User: Which surface does this 71-residue minibinder cover on its target, phosphoribosyl-ATP pyrophosphatase from Burkholderiales?

Target: MTHDSLSPVAAPAVHSGDALARLAAVIESRKPANGGDADKSYVARLLHKGPDAFLKKIGEEATEVVMAAKDVDHGADASKLVYEVADLWFHSMIALAHYGLAPADVVAELERREGTSGIEEKALRKSLQRAAEEAQP

Starting binder: ELFDMLEELERDAEEMSDEELDAFFERLKDEFKEEYGNDEDIFDKVMDRLFFIFFGKNADLADRAYEIFQQ

Backbone model:
Amino acid sequence: MTHDSLSPVAAPAVHSGDALARLAAVIESRKPANGGDADKSYVARLLHKGPDAFLKKIGEEATEVVMAAKDVDHGADASKLVYEVADLWFHSMIALAHYGLAPADVVAELERREGTSGIEEKALRKSLQRAAEEAQP
Amino acid sequence: ELFDMLEELERDAEEMSDEELDAFFERLKDEFKEEYGNDEDIFDKVMDRLFFIFFGKNADLADRAYEIFQQ
């Protein structure tokens, strides 16, 4: 009965150093379906309010990224841009989670677009083949 | 000063007791209200920052700060 589909259920190489995976897991835990409490969690509050709320935040943070880049052009520390991009990513990940997706799905799409995607896909195929061999015999 | 306090918290939070953290969150709330009033955009930025400070270690502390801010 298992689904061996290539669904976006994340099975990336998750380990302690992968901040995006950890952040996505926390966001997932705050979803209404998973018992997230809007009175106790700001992330749950955004998810409970619905897509208009966190989608609006994405637009606002995109503007903040533009303004931060302009500030850096005029002498501000480049870390200001990193901060605003991280905040944009955060709210984008909330949106992904709401629609049943994760950062790994975005990475997969970017890899599909790259000219080197065939090399990475071959390495992945090799890893899956090794895992399948261990599962068979 | 508000964001300087957040940088201080990021450095020191692991060494703070629950009582020290609660007191810090109350001071942070007071500074927020004094400097920014009820600005919802700044509130959201502060909550984002608190979430990031704690998400990999103790996400419940970000929730506690959120609760204190709403009191």

Reply: It covers a mostly helical surface, where target Leu23, Val26, Tyr42, Val43 and Phe90 offer hydrophobic packing amid charged Arg30, Lys57 and Asp87, along with the target loop from Ala38 to Ser41. The binder uses its third and fourth helices and the loop between them. All structures and binding changes here are computational predictions, not laboratory measurements. Each candidate is compared with the template, the best design so far, and substitutions always refer to the binder.

User: If p.Asp44Lys and p.Asp63Glu are the only differences from the template, does binding remain the same?

Reply: No, predicted binding decreases sharply. In the template, binder Asp44 forms a salt bridge with target Lys57 and a hydrogen bond with Tyr42, while binder Asp63 pairs with target Arg30. The candidate has no reliable docking position. Lysine may repel target Lys57, and glutamate may be too long for its site, but the effects cannot be separated.

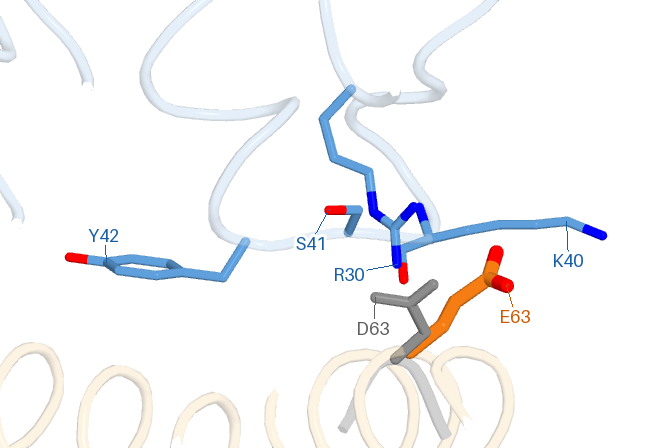
The p.Asp63Glu site, overlaid on the template's pose, with the old side chain gray, the new one orange, and target Arg30, Lys40, Ser41 and Tyr42 blue. Only one of the repeated predictions is pictured each time, with dashes for its possible hydrogen bonds; a bond that most other predictions lack is treated as absent in the text.

User: Relative to the template, is the candidate with p.Asp63Asn and p.Tyr66Asn a tighter or a looser binder?

Reply: Much looser, by prediction, and its placement is uncertain. Binder Tyr66 normally lies against target Asp39 through Tyr42 and Arg45, and hydrogen-bonds to the backbone of target Ala38. Asparagine is probably too small to replace that ring, and at binder position 63 it lacks the charge for a salt bridge.

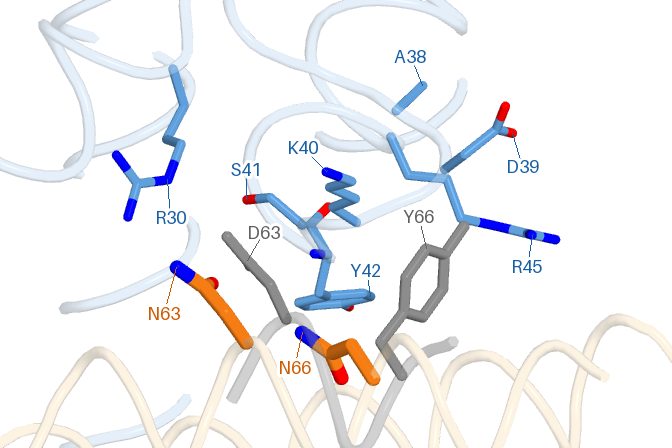
The p.Tyr66Asn and p.Asp63Asn sites with target Arg30, Ala38 through Tyr42, and Arg45.

User: Do p.Phe52Gln and p.Glu67Gln reduce affinity for the target?

Reply: No, they raise predicted affinity, and both enter the template. Binder residue 52 trades packing against target Leu23 and Phe90 for a hydrogen bond with Asp87. Binder Gln67 keeps the contact with target Lys40 and adds a hydrogen bond to its backbone. Binder Asp48 also gains one with target Tyr42. These polar contacts plausibly outweigh the lost packing, though neither substitution can be credited alone.

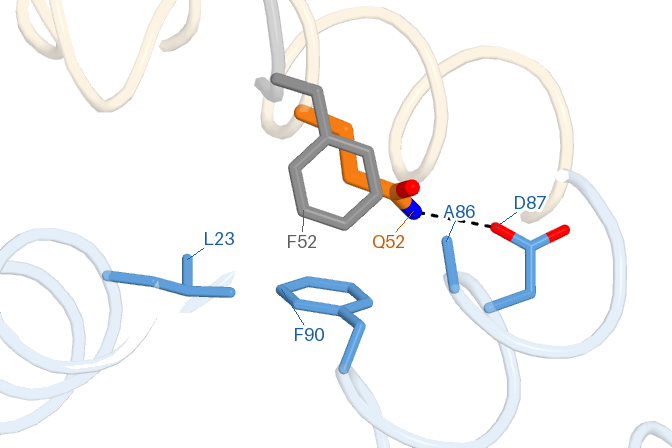
The p.Phe52Gln site with target Leu23, Ala86, Asp87 and Phe90.

User: Gain, loss or no change from p.Phe55Met with p.Gln70Ile?

Reply: Essentially no predicted change, so the template stays. Binder Phe55, in the loop, touches target Ala19, Arg22 and Leu23, whereas methionine reaches only Leu23. Binder Ile70 meets target Asp39, where glutamine has no steady partner. Together with shifts around binder Asp48 and Gln52, these gains and losses may cancel.

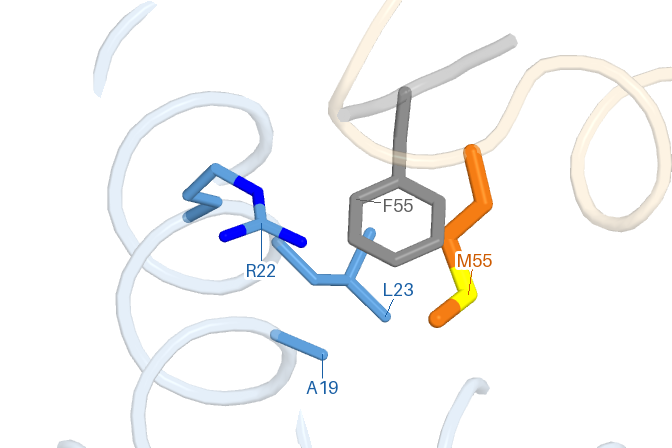
The p.Phe55Met site with target Ala19, Arg22 and Leu23.

User: With only p.Phe43Met and p.Tyr66Ile added, does binding stay the same?

Reply: No, it is predicted to fall steeply, with no dependable complex. In the template, both binder rings rest against target Tyr42, and binder Tyr66 also spans the target loop. The replacements are hydrophobic, so the missing ingredient may be flat aromatic shape or tyrosine's hydrogen bond.

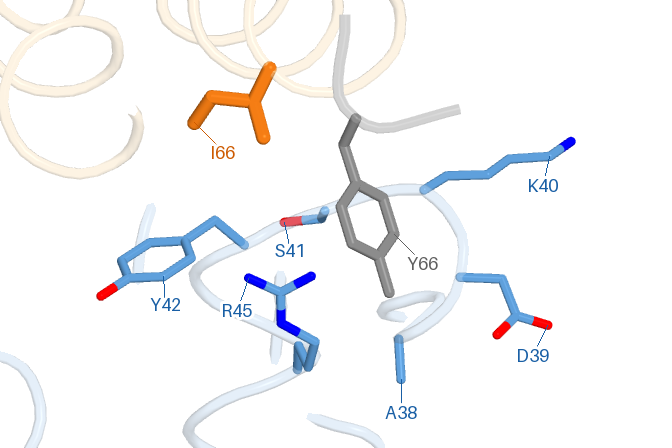
The p.Tyr66Ile site with target Ala38 through Tyr42 and Arg45.

User: Do p.Met47Tyr and p.Asp63Thr make a tighter or a looser binder?

Reply: A far looser one in the prediction, which cannot place it reliably. Flexible binder Met47 fits against target Tyr42, where a rigid ring might crowd. Binder Asp63 pairs with target Arg30 and hydrogen-bonds to Ser41, a double role that neutral threonine is unlikely to fill.

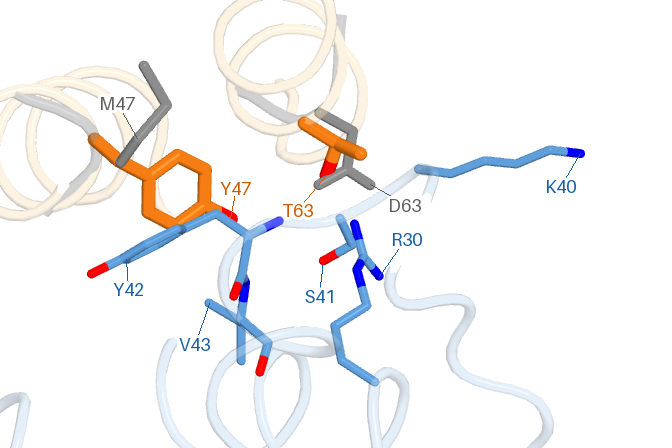
The p.Asp63Thr and p.Met47Tyr sites, overlaid on the template's pose, with target Arg30 and Lys40 through Val43.

User: Does combining p.Glu14Pro and p.Phe51Val reduce affinity?

Reply: No, it greatly raises computed affinity, and both are carried forward. Binder Phe51, on the third helix, contacts target Leu23, Val26, Val43 and Phe90; valine keeps only Val43 and Phe90. Binder Asp63 also loses its packing against target Lys40. Binder position 14, in the first helix, has no steady target contact before or after. The contacts do not explain the gain, although a smaller residue 51 might let the helix seat more comfortably.

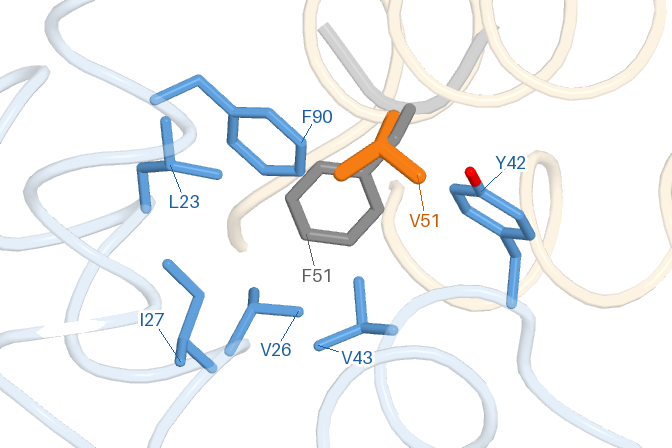
The p.Phe51Val site with target Leu23, Val26, Ile27, Tyr42, Val43 and Phe90.

User: Gain, loss or no change from p.Glu40Arg and p.Asp63Gln?

Reply: A large predicted loss, with no trustworthy bound arrangement. Binder Glu40 has no steady partner in this template, so suspicion falls on removing the charge that binder Asp63 presents to target Arg30. The charge reversal at binder position 40 could also contribute.

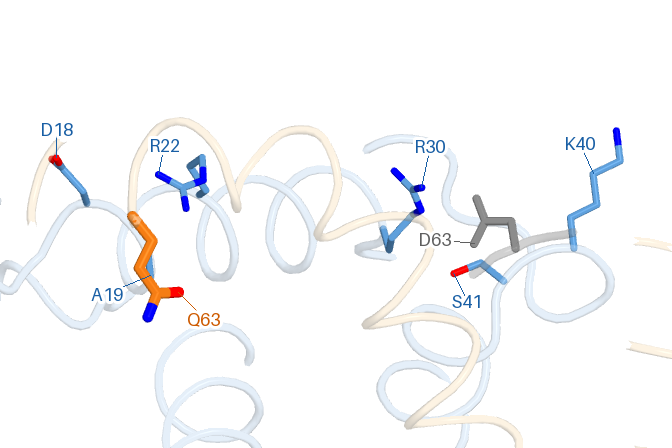
The p.Asp63Gln site, overlaid on the template's pose, with target residues including Arg30, Lys40 and Ser41.

User: If p.Phe55Trp and p.Gln70Ala are the only differences, is binding unchanged?

Reply: No, modelled binding drops greatly. Binder Trp55 retains target Leu23 but loses Ala19 and Arg22, and binder Ala70 gives up a faint contact with target Arg45. Binder Phe43 and Asp44 stop packing against target Tyr42, while binder Asp48 leaves target Phe90 and pairs with Lys57. The larger ring may be pushing the binder out of position.

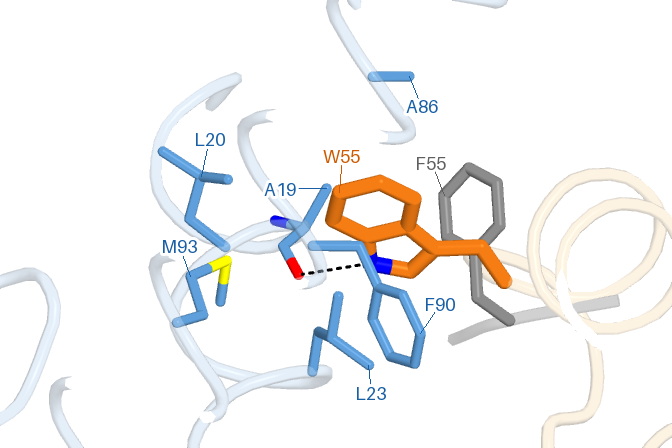
The p.Phe55Trp site, with the template binder overlaid on the candidate's pose, and target residues including Ala19, Leu23 and Phe90.

User: Is the candidate with p.Arg49Ile and p.Asp60Glu tighter or looser than the template?

Reply: Much looser, as computed. Binder residue 49 only grazes target Tyr83 either way, and binder residue 60 loses a marginal contact with target Arg30, which hardly explains the drop. Indirect effects may matter more. Binder Asp44 cedes its salt bridge with target Lys57 to binder Asp48, which loses contact with target Phe90.

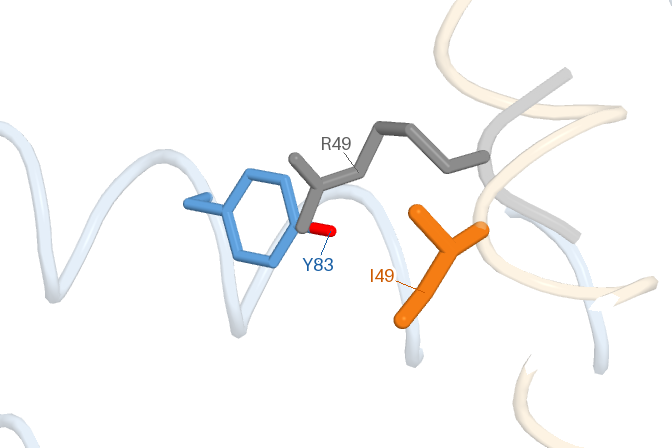
The p.Arg49Ile site with target Tyr83.

User: Do p.Arg49Glu and p.Tyr66Lys reduce affinity?

Reply: Yes, expected affinity falls sharply, and the docking becomes uncertain. Lysine replaces the binder's broad ring with a positive charge near target Lys40 and Arg45, plausibly adding repulsion to lost packing. Binder Arg49 only brushes target Tyr83, but reversing its charge may matter too.

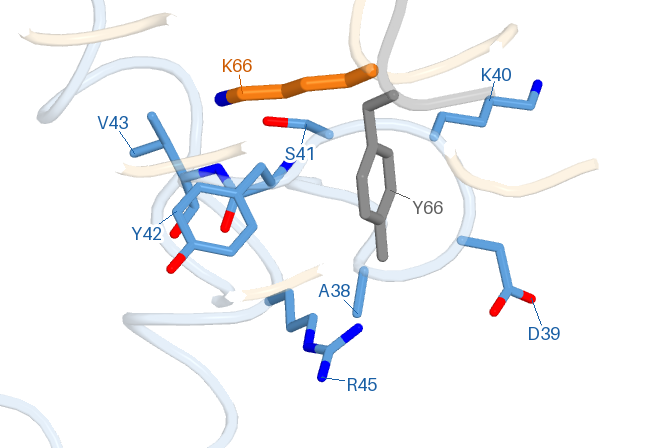
The p.Tyr66Lys site, overlaid on the template's pose, with target Ala38 through Val43 and Arg45.

User: Gain, loss or no change from p.Phe43Arg with p.Lys45Arg?

Reply: A heavy predicted loss, without a well-defined complex. In the template, binder Phe43 leans on target Tyr42, and binder Lys45 forms a salt bridge with target Glu64. Arginine could preserve that bridge, so exchanging the hydrophobic ring for a charge seems the likelier cause.

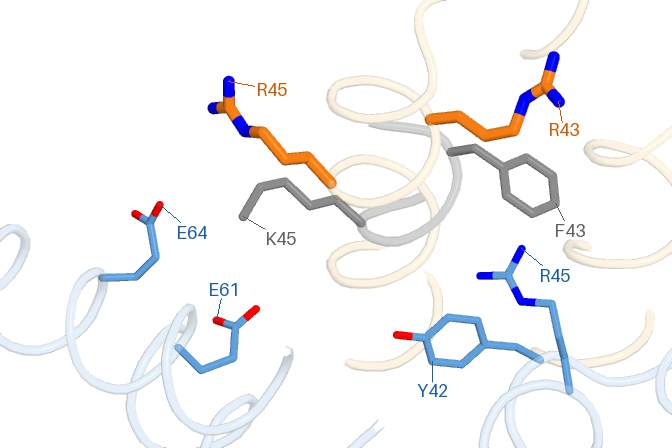
The p.Phe43Arg and p.Lys45Arg sites with target Tyr42, Arg45, Glu61 and Glu64.

User: Does binding remain the same with just p.Met47Trp and p.Ala59Gln?

Reply: No, predicted binding is far weaker, and no convincing placement emerges. Binder Met47 sits against target Tyr42, and binder Ala59 against target Val26. Both replacements are larger, and glutamine brings a polar group to a hydrophobic contact, so crowding is a reasonable guess.

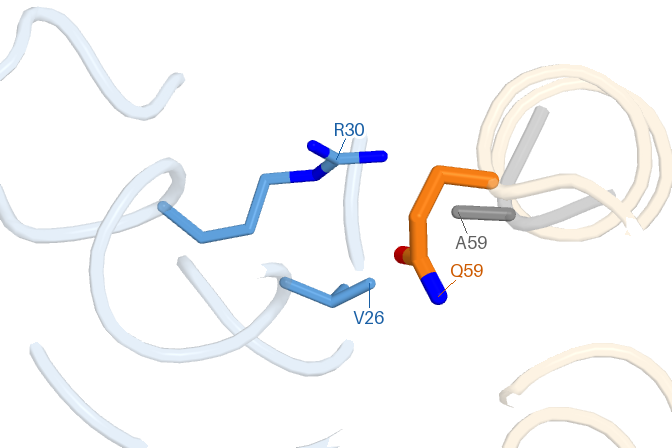
The p.Ala59Gln site, overlaid on the template's pose, with target Val26 and Arg30.

User: Tighter or looser with p.Asp48Glu and p.Asp63Thr?

Reply: Far looser by prediction, with the bound position unresolved. Binder Asp48 touches target Phe90 and hydrogen-bonds to His91, but lies near negatively charged target Glu61. Glutamate keeps that possible repulsion, while threonine at binder position 63 again removes the charge facing target Arg30. Either could hurt.

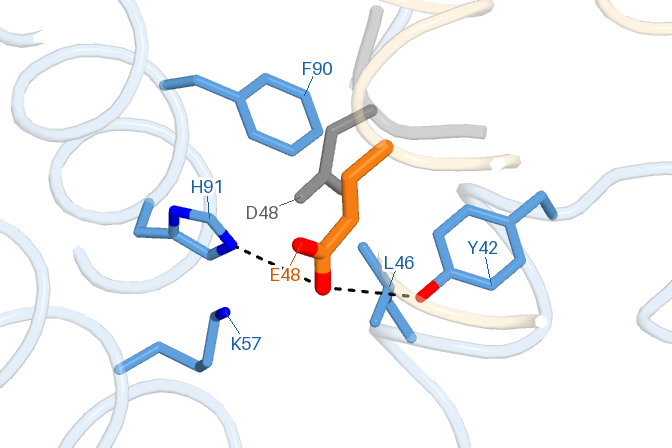
The p.Asp48Glu site with target Tyr42, Leu46, Lys57, Phe90 and His91.

User: Do p.Asp48Thr and p.Gln52Phe reduce affinity?

Reply: No, they raise modelled affinity, and both join the template. Binder Thr48 keeps contact with target Phe90, losing the hydrogen bond to His91 but also the like-charge encounter with Glu61. The restored binder Phe52 gives up a hydrogen bond to target Asp87 and packs against Leu23, Ala86, Asp87 and Phe90. A less polar face seems to suit this patch. Still, glutamine and phenylalanine at binder position 52 each appear in an improved pair, so the accompanying substitutions may be responsible.

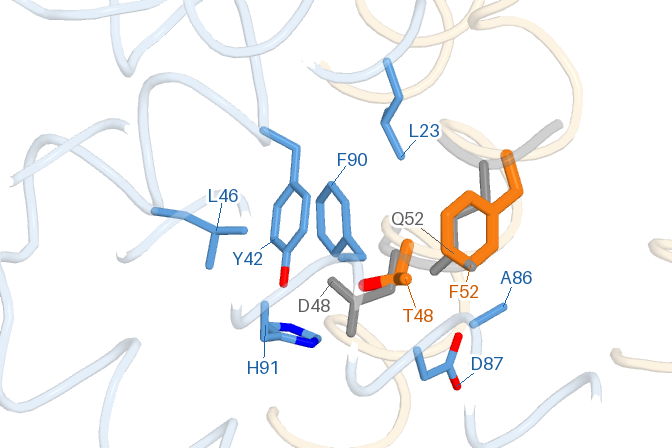
The p.Asp48Thr and p.Gln52Phe sites with target residues including Leu23, Asp87, Phe90 and His91.

User: Gain, loss or no change from p.Phe43Leu and p.Phe55Tyr?

Reply: A predicted loss, so the template stands. Binder Leu43 loses the contact with target Tyr42. Binder Tyr55 preserves packing against target Ala19, Arg22 and Leu23, and binder Glu10 gains a hydrogen bond to target Tyr83. This suggests that the missing ring at binder position 43 is the cost, although the added hydroxyl is not ruled out.

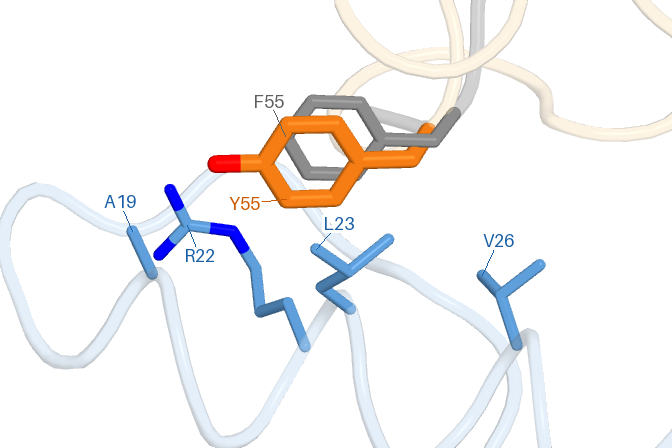
The p.Phe55Tyr site with target Ala19, Arg22, Leu23 and Val26.

User: Which design is best overall?

Reply: The one carrying p.Glu14Pro, p.Asp48Thr, p.Phe51Val and p.Glu67Gln, with binder Phe52 as at the start. It is predicted to bind far better than the starting design, through a confidently modelled interface.

Its sequence: ELFDMLEELERDAPEMSDEELDAFFERLKDEFKEEYGNDEDIFDKVMTRLVFIFFGKNADLADRAYQIFQQ

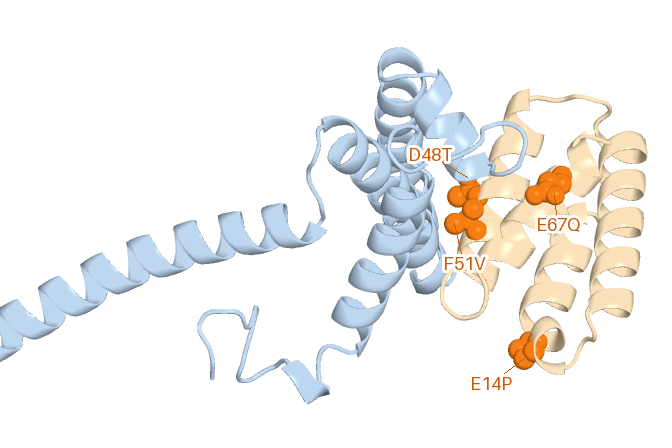
The whole final complex, with the target pale blue, the binder pale orange, and side chains that differ from the start as orange spheres.

User: What does this target want from a binder?

Reply: The predictions favor hydrophobic packing flanked by matched charges, though paired substitutions leave individual preferences as inferences. Around target Tyr42 and the adjoining loop, they favor aromatic binder Phe43 and Tyr66 with flexible Met47. Against target Phe90, they favor compact, uncharged binder Thr48 and Val51 beside Phe52. Binder Phe55 covers target Leu23, where methionine appears tolerable, and small binder Ala59 meets target Val26.

The favored polar links join binder Asp63 to target Arg30 and Ser41, binder Asp44 to target Lys57 and Tyr42, binder Lys45 to target Glu64, and binder Gln67 to the backbone of target Lys40. Binder Glu40 and Asp60 add salt bridges to target Arg45 and Arg30, respectively.

On the binder, the predictions argue against replacing Asp63, removing the rings at 43 or 66, reversing the charge at 44, keeping an acid at 48, or adding much bulk at 47, 55 or 59.